Researcher: The target is a calcium-binding protein from Pseudomonas azerbaijanorientalis, possibly one domain of it: GDDQLMLARGYASGGNGNDILDVRTALVGAAVNLSGDAGSDIYRVGNATNTVINDYRIGSADLNVVEFAVGIDPASLQLSRSNYYDLIVTFANGRTVTVGTQLYSADPNGEYGVQEFRFADGSVW

The starting binder is a 74-residue minibinder: QSSSRYRYVVSIKGKSAESAYMEFSKEELPAMLKVKKEMSKLVKERDGKSLTDDEAVKIYEKNGFNVKLEPYDN

The two are predicted to dock like this:
Amino acid sequence: GDDQLMLARGYASGGNGNDILDVRTALVGAAVNLSGDAGSDIYRVGNATNTVINDYRIGSADLNVVEFAVGIDPASLQLSRSNYYDLIVTFANGRTVTVGTQLYSADPNGEYGVQEFRFADGSVW
Amino acid sequence: QSSSRYRYVVSIKGKSAESAYMEFSKEELPAMLKVKKEMSKLVKERDGKSLTDDEAVKIYEKNGFNVKLEPYDN
Repeated sequence: GDDQLMLARGYASGGNGNDILDVRTALVGAAVNLSGDAGSDIYRVGNATNTVINDYRIGSADLNVVEFAVGIDPASLQLSRSNYYDLIVTFANGRTVTVGTQLYSADPNGEYGVQEFRFADGSVW
Repeated sequence: QSSSRYRYVVSIKGKSAESAYMEFSKEELPAMLKVKKEMSKLVKERDGKSLTDDEAVKIYEKNGFNVKLEPYDN
């Protein structure tokens, strides 16, 4: 079913359903690994952690979303890639959100990565 | 669902594929996200039927990318 998970650190999987995986209250400096698995999932992230998101869906048209915490200015973010396919979003404080396979191009079903990045001011990428 | 038999060598128009691996800009991310959103929308409208490689290439090109299809060796 649909879940809402709030993590201090470590790994979480939402399983099937439309899940919210929220690390905005995680321990400062923690490493957190997230997978929503199946369904349309929301990853709520801030600059207190180093977060890795892995999202993959076979044949899915689901909408997976990264939501940035209040106070994260889109203009302050630095984007880079790792291993050809991974997106790294670097906050002003040097911490990162890594979205695995976000940039994988041979993806005619749109199955790899997330589809939308949202900010608290209502802007989207 | 079927998978592609091709590697997609994707670059933003006016930039080489090699440069795209070494650099990434805030403008390129929104274009890539729009490509994936358009692909996902079409797949949903077709009850989960995958896009062909040609359909995928057209969506990339519509959004400012060049795509070269390179077959996997076998």

How does it sit?

Modeller: The structures and binding changes here are all computed, with nothing measured. The binder's second helix supplies much of the interface. Its L29 and L33 rest against a hydrophobic target patch that includes L79, F117 and W125, while its K36 pairs with target D107. Binder Y8, L51 and Y60 meet the target loop running from S105 to N109.

Researcher: Is Y21F with L33P favourable or unfavourable for binding?

Modeller: Unfavourable, by prediction, so the starting design stays. Binder Y21 lay against target Y84, and L33 against Q115, F117 and W125, but the variant cannot be placed reliably. Proline within a helix probably disturbs the backbone, though Y21F may contribute.

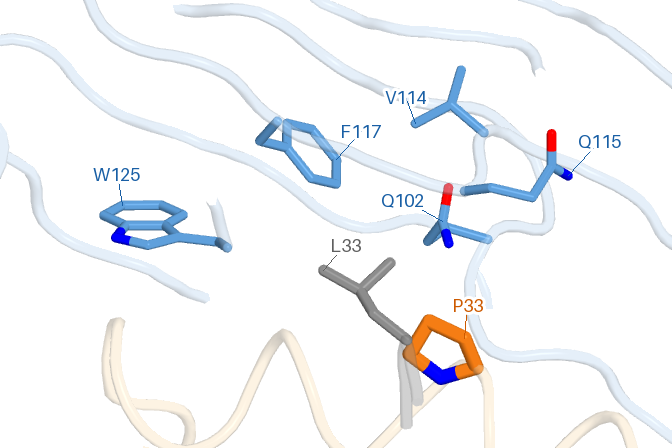
L33P near target Q115, F117 and W125, with the old side chain gray, the new one orange and target residues blue. In every panel, a dashed line is a polar contact in that particular model; only those that persist from model to model count as bonds in the text.

Researcher: Would the binder bind better or worse after Y8I and K36L?

Modeller: Worse, the prediction says, again without a trustworthy pose. Binder Y8 touched target S105 and A106. K36 formed its salt bridge and hydrogen-bonded to the target backbone at Q102, Y104 and Y112. Leucine's side chain can do neither, a plausible cause.

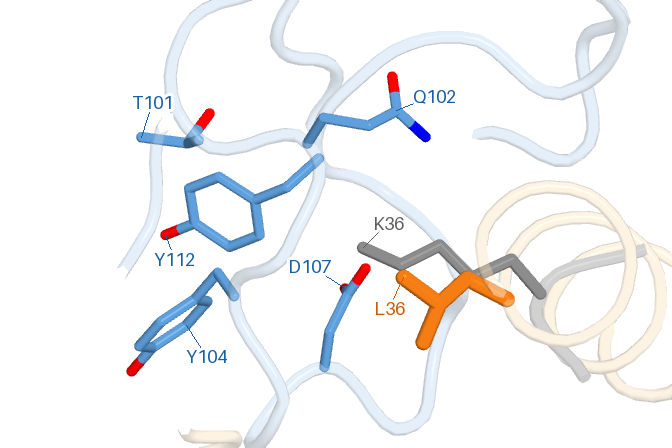
K36L laid onto the earlier pose, near target Q102, Y104, D107 and Y112.

Researcher: Good or bad for binding: P30I with G48E?

Modeller: Good, with a large predicted gain, making this the best design so far. Binder P30 had no stable contact, whereas I30 reaches target L79 and W125. Isoleucine plausibly extends the hydrophobic contact and suits the helix better. E48, in a loop, only grazes target S60, but the substitutions are not separated here.

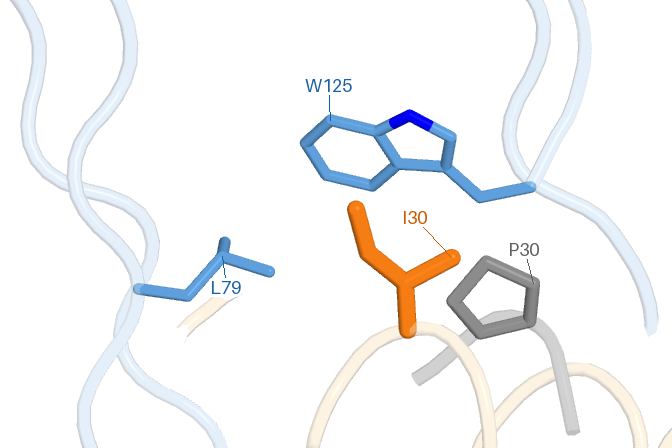
P30I beside target L79 and W125.

Researcher: Can you tell me whether L29I with Y60A improves or worsens binding?

Modeller: It worsens predicted binding and is dropped. Binder I29 keeps target L79 and S80 but loses L103. Alanine in the third helix gives up Y60's hydrogen bond to the target S105 backbone, and binder Y8 leaves S105 too. Either loss could matter.

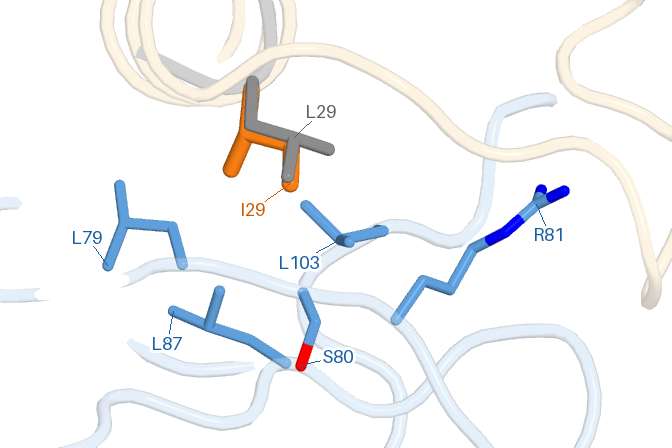
L29I among target L79, S80 and L103.

Researcher: My colleague thinks the E23Q, K44F variant binds more poorly than the best design so far. Is that true?

Modeller: No, predicted binding is comparable, and neither is kept. Binder residue 23 has no lasting contact either way. F44 adds target S60 to the A61 contact lysine already made, apparently to little benefit.

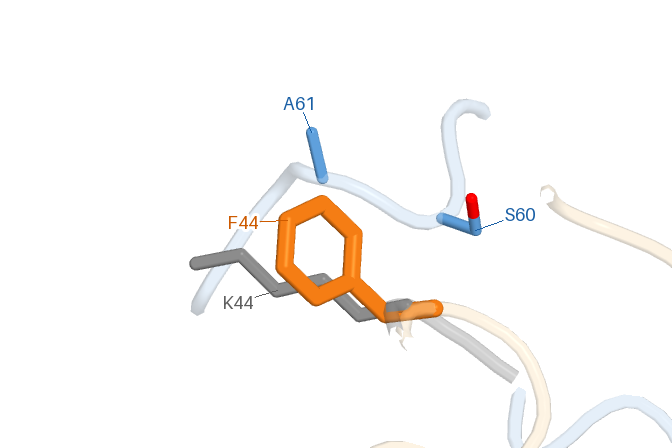
K44F next to target S60 and A61.

Researcher: Is L33G with S40D favourable or unfavourable?

Modeller: Strongly unfavourable in the prediction, with no dependable pose. Glycine removes the side chain that met target L87, Q102, F117 and W125, and tends to loosen helices. Aspartate adds charge where binder S40 skimmed target R57, G110 and Q115. Both could hurt.

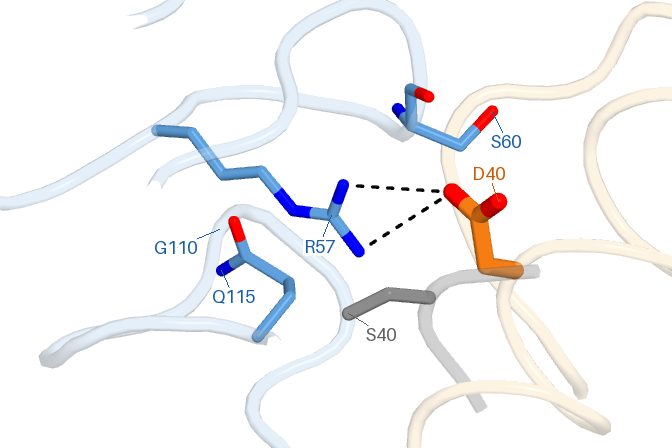
S40D near target R57, G110 and Q115.

Researcher: Better or worse after F24W and Y60T?

Modeller: Much worse, as modelled, and the binder shifts. Its loop residue 24 still lies against target R81, but T60 loses tyrosine's hold on S105, and the salt bridge from binder K36 to target D107 goes. Threonine, like alanine, seems too short, although the bulkier tryptophan may share the blame.

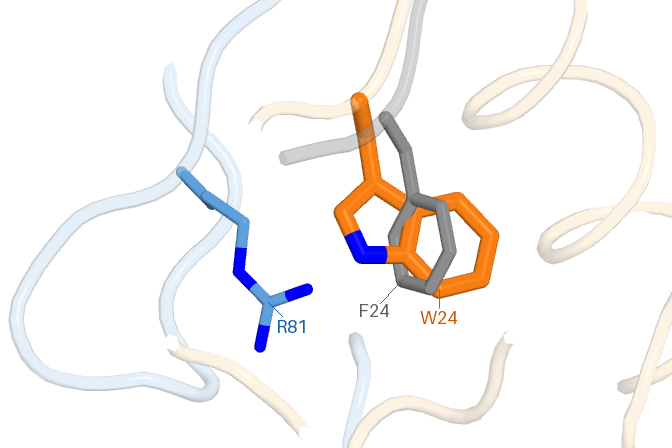
F24W against target R81.

Researcher: Good or bad: S40F with V43S?

Modeller: Good, by prediction, and it becomes the best design so far. Where serine hardly reached the target, binder F40 contacts A61, D62, L63, G110 and Q115, suggesting that the ring fills unused space. One helical turn along, S43 gives up valine's contact with target S60 but hydrogen-bonds to N109. Either may help.

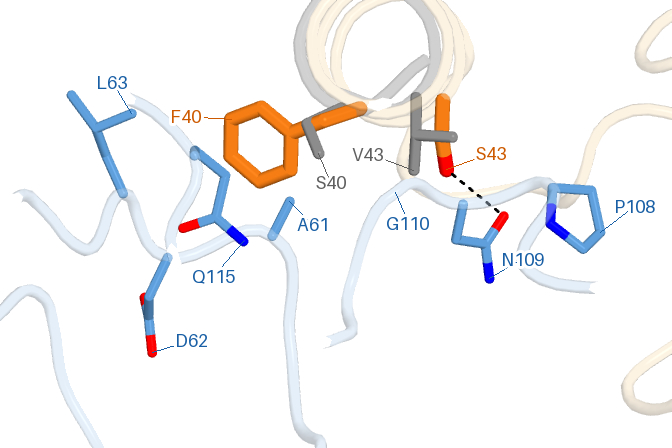
S40F and V43S with target A61, D62, L63, N109, G110 and Q115.

Researcher: Does M39I with S50A improve or worsen binding?

Modeller: Neither; the prediction looks neutral, so they are left out. Binder I39 keeps target P108 and adds N109. A50 trades serine's hydrogen bonds with N109 for contact with P108. Gains and losses may cancel.

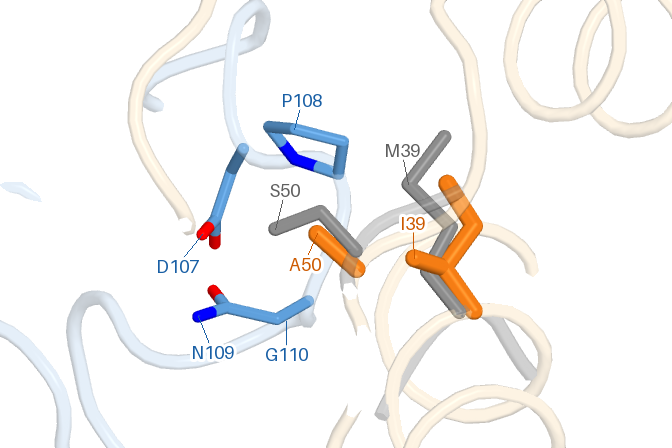
M39I and S50A beside target P108 and N109.

Researcher: My colleague expects I30H with K44Y to bind more poorly than the best design so far. Do you agree?

Modeller: Yes, far more poorly in the prediction. Binder H30 keeps target W125 but loses L79, while Y44 touches A61 as lysine did. An aromatic at 44 was tolerated earlier, so I suspect the more polar histidine suits the hydrophobic patch badly.

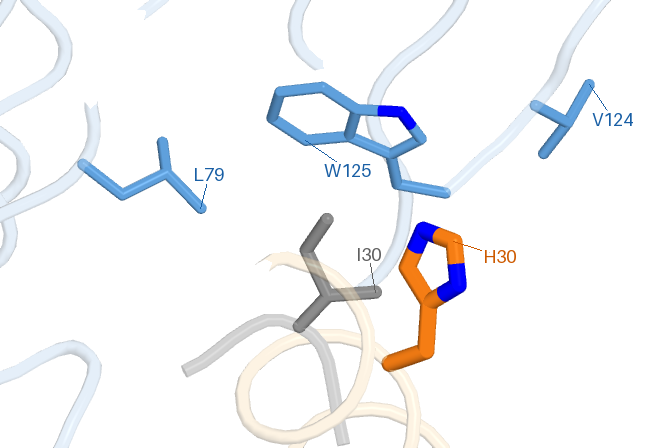
I30H near target L79 and W125.

Researcher: Is S11Y with L51T favourable or unfavourable?

Modeller: Favourable, as computed, giving a new best design so far. Binder L51 only brushed target P108 and N109, whereas T51 hydrogen-bonds to both. A small hydroxyl-bearing side chain seems suited to this loop's exposed polar groups. Strand residue 11 makes no consistent contact before or after, though an indirect effect is possible.

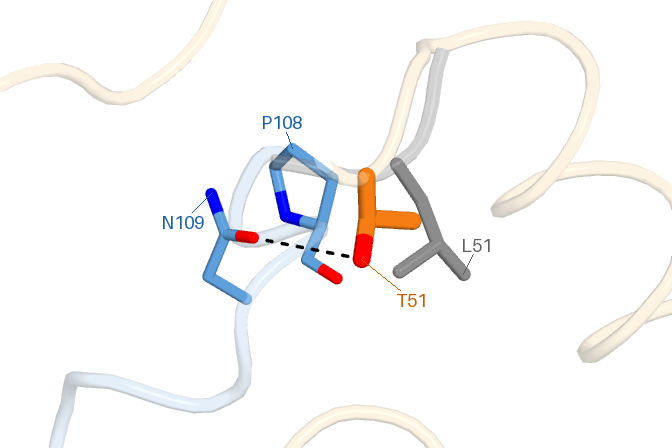
L51T beside target P108 and N109.

Researcher: Would binding be better or worse after Q1F and T51V?

Modeller: Worse, the prediction suggests. Valine has threonine's shape without the hydroxyl, and binder V51 stays against target P108 but loses the hydrogen bonds to N109. That fits a role for the hydroxyl. However, the terminal F1 also swaps glutamine's contacts with target Y56 and Y112 for Y104.

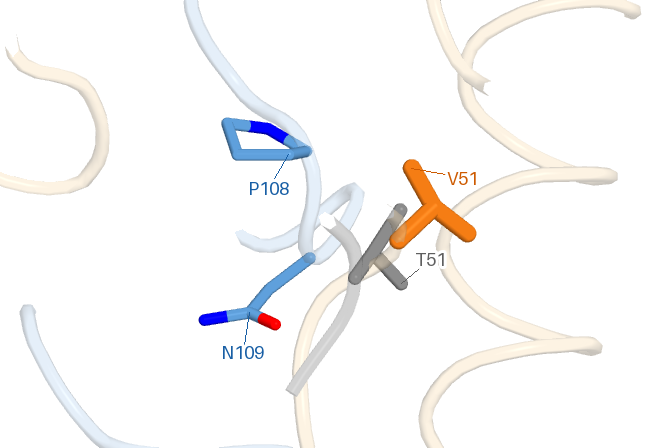
T51V beside target P108 and N109.

Researcher: Good or bad: K37Q with Y72W?

Modeller: Neither, as predicted, and they are not carried forward. Binder Q37 loses the salt bridge to target E116 but keeps a hydrogen bond to the W125 backbone, so that charge pair looks dispensable. Binder residue 72 only skims target Y104 with either ring.

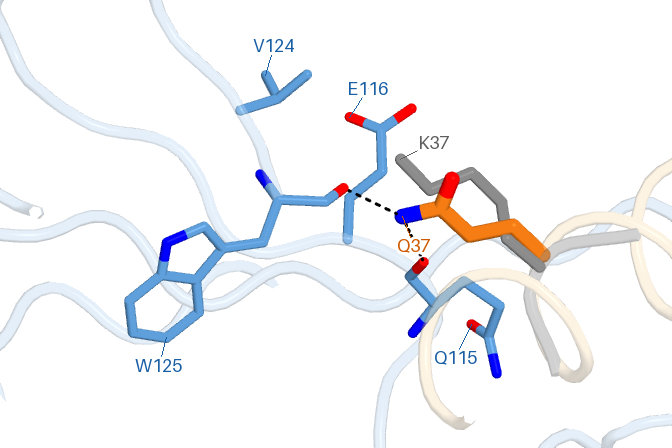
K37Q near target E116 and W125.

Researcher: Can you tell me whether S2Y with F40Y improves or worsens binding?

Modeller: Neither; predicted binding holds level, and the best design so far stands. Binder Y40 preserves the ring's contacts with target R57, L63 and Q115 and adds a hydrogen bond to the A61 backbone. Y2 loses serine's backbone bond to target Y112. Either ring appears acceptable at 40.

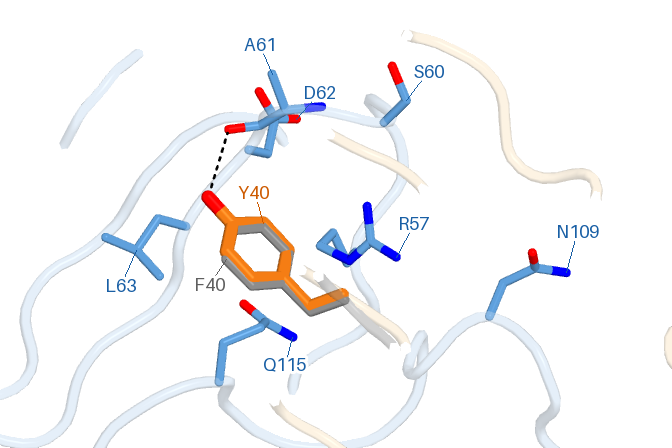
F40Y among target R57, A61, L63 and Q115.

Researcher: Is my colleague right that L29Y with F40D binds more poorly than the best design so far?

Modeller: Yes, the predicted loss is large, and the pose moves. Binder Y29 adds target R81 and L103 to leucine's L79 and S80, but its bulk may displace the helix. D40 forms a salt bridge with target R57, yet abandons L63 and Q115 and approaches the like-charged E111. The new charge pair may be poor compensation for the ring.

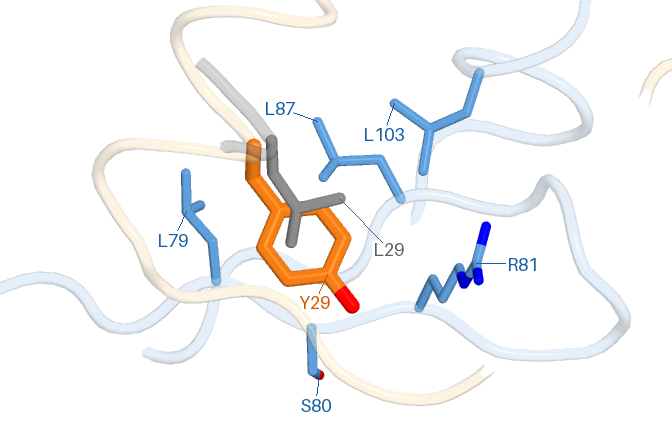
L29Y among target L79, S80, R81 and L103.

Researcher: Is S43V with E48G favourable or unfavourable?

Modeller: Neither; it is predicted to be neutral, so S43 and E48 stay. Binder V43 touches target N109 in place of serine's hydrogen bonds to R57 and S60, and residue 48 remains marginal. Both substitutions restore starting residues, which suggests that I30 and F40 drove the earlier gains.

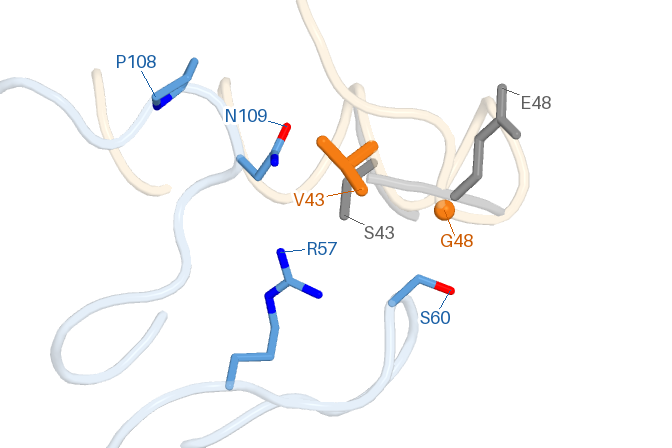
S43V and E48G near target R57, S60 and N109.

Researcher: Better or worse after Y8W and F24N?

Modeller: Far worse, by prediction, with the binder repositioned. Its W8 touches target P108 instead of S105 and A106, losing the backbone hydrogen bond. N24 hydrogen-bonds to target R81, where phenylalanine lay against it. The original rings may help set the binder's orientation, but I cannot separate their effects.

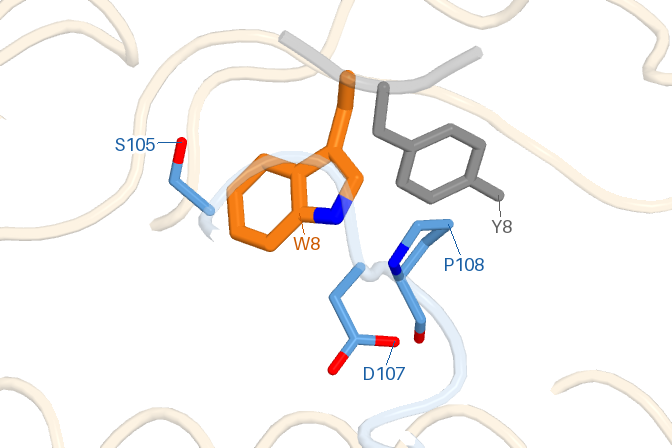
Y8W near target S105, D107 and P108, with the old binder laid onto the new pose.

Researcher: Good or bad: F40L with D53N?

Modeller: Bad, in the prediction. Binder L40 retains target Q115 but loses R57 and L63, while N53 gives up only a faint contact with P108. Hydrophobicity alone seems insufficient at 40, where an aromatic ring reaches further.

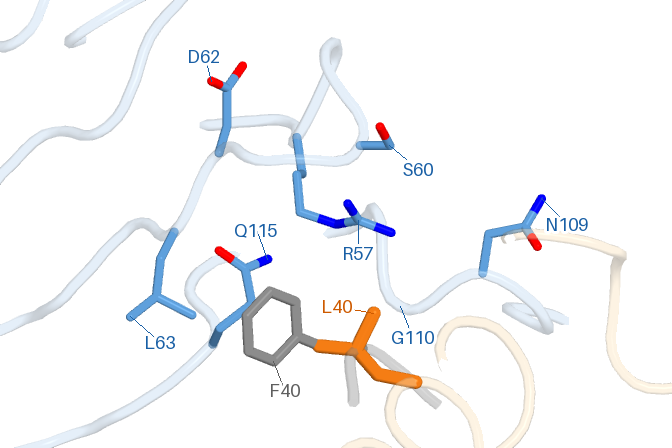
F40L near target R57, L63 and Q115.

Researcher: Which design is best overall?

Modeller: The one carrying S11Y, P30I, S40F, V43S, G48E and L51T. It is predicted to bind far better than the start, with a confidently modelled interface: QSSSRYRYVVYIKGKSAESAYMEFSKEELIAMLKVKKEMFKLSKERDEKSTTDDEAVKIYEKNGFNVKLEPYDN

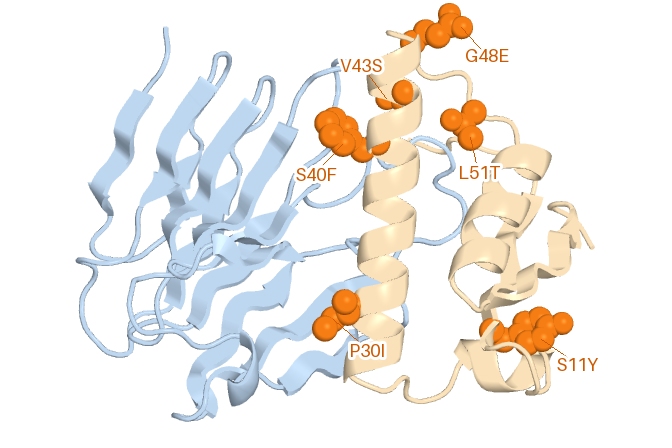
The final complex, with the target pale blue, the binder pale orange and side chains that differ from the start as orange spheres.

Researcher: What does this target want from a binder?

Modeller: The predictions favour an intact helix presenting L29, I30 and L33 to the hydrophobic patch around target L79, L87, F117 and W125. Further along, they favour K36 against target D107 and the nearby backbone, and phenylalanine or tyrosine at 40 against R57, L63 and Q115. The target's S105 to N109 loop suits hydrogen-bonding partners, namely binder Y8, T51 and Y60, and target R81 suits binder F24. Binder positions 37, 43, 44 and 48 look more tolerant.

They disfavour proline or glycine at 33, histidine at 30, isoleucine or tyrosine at 29, leucine at 36, aspartate or leucine at 40, valine at 51, short side chains at 60, and the replacements tried at 8 and 24. Since the substitutions came in pairs, each single-position preference remains an inference.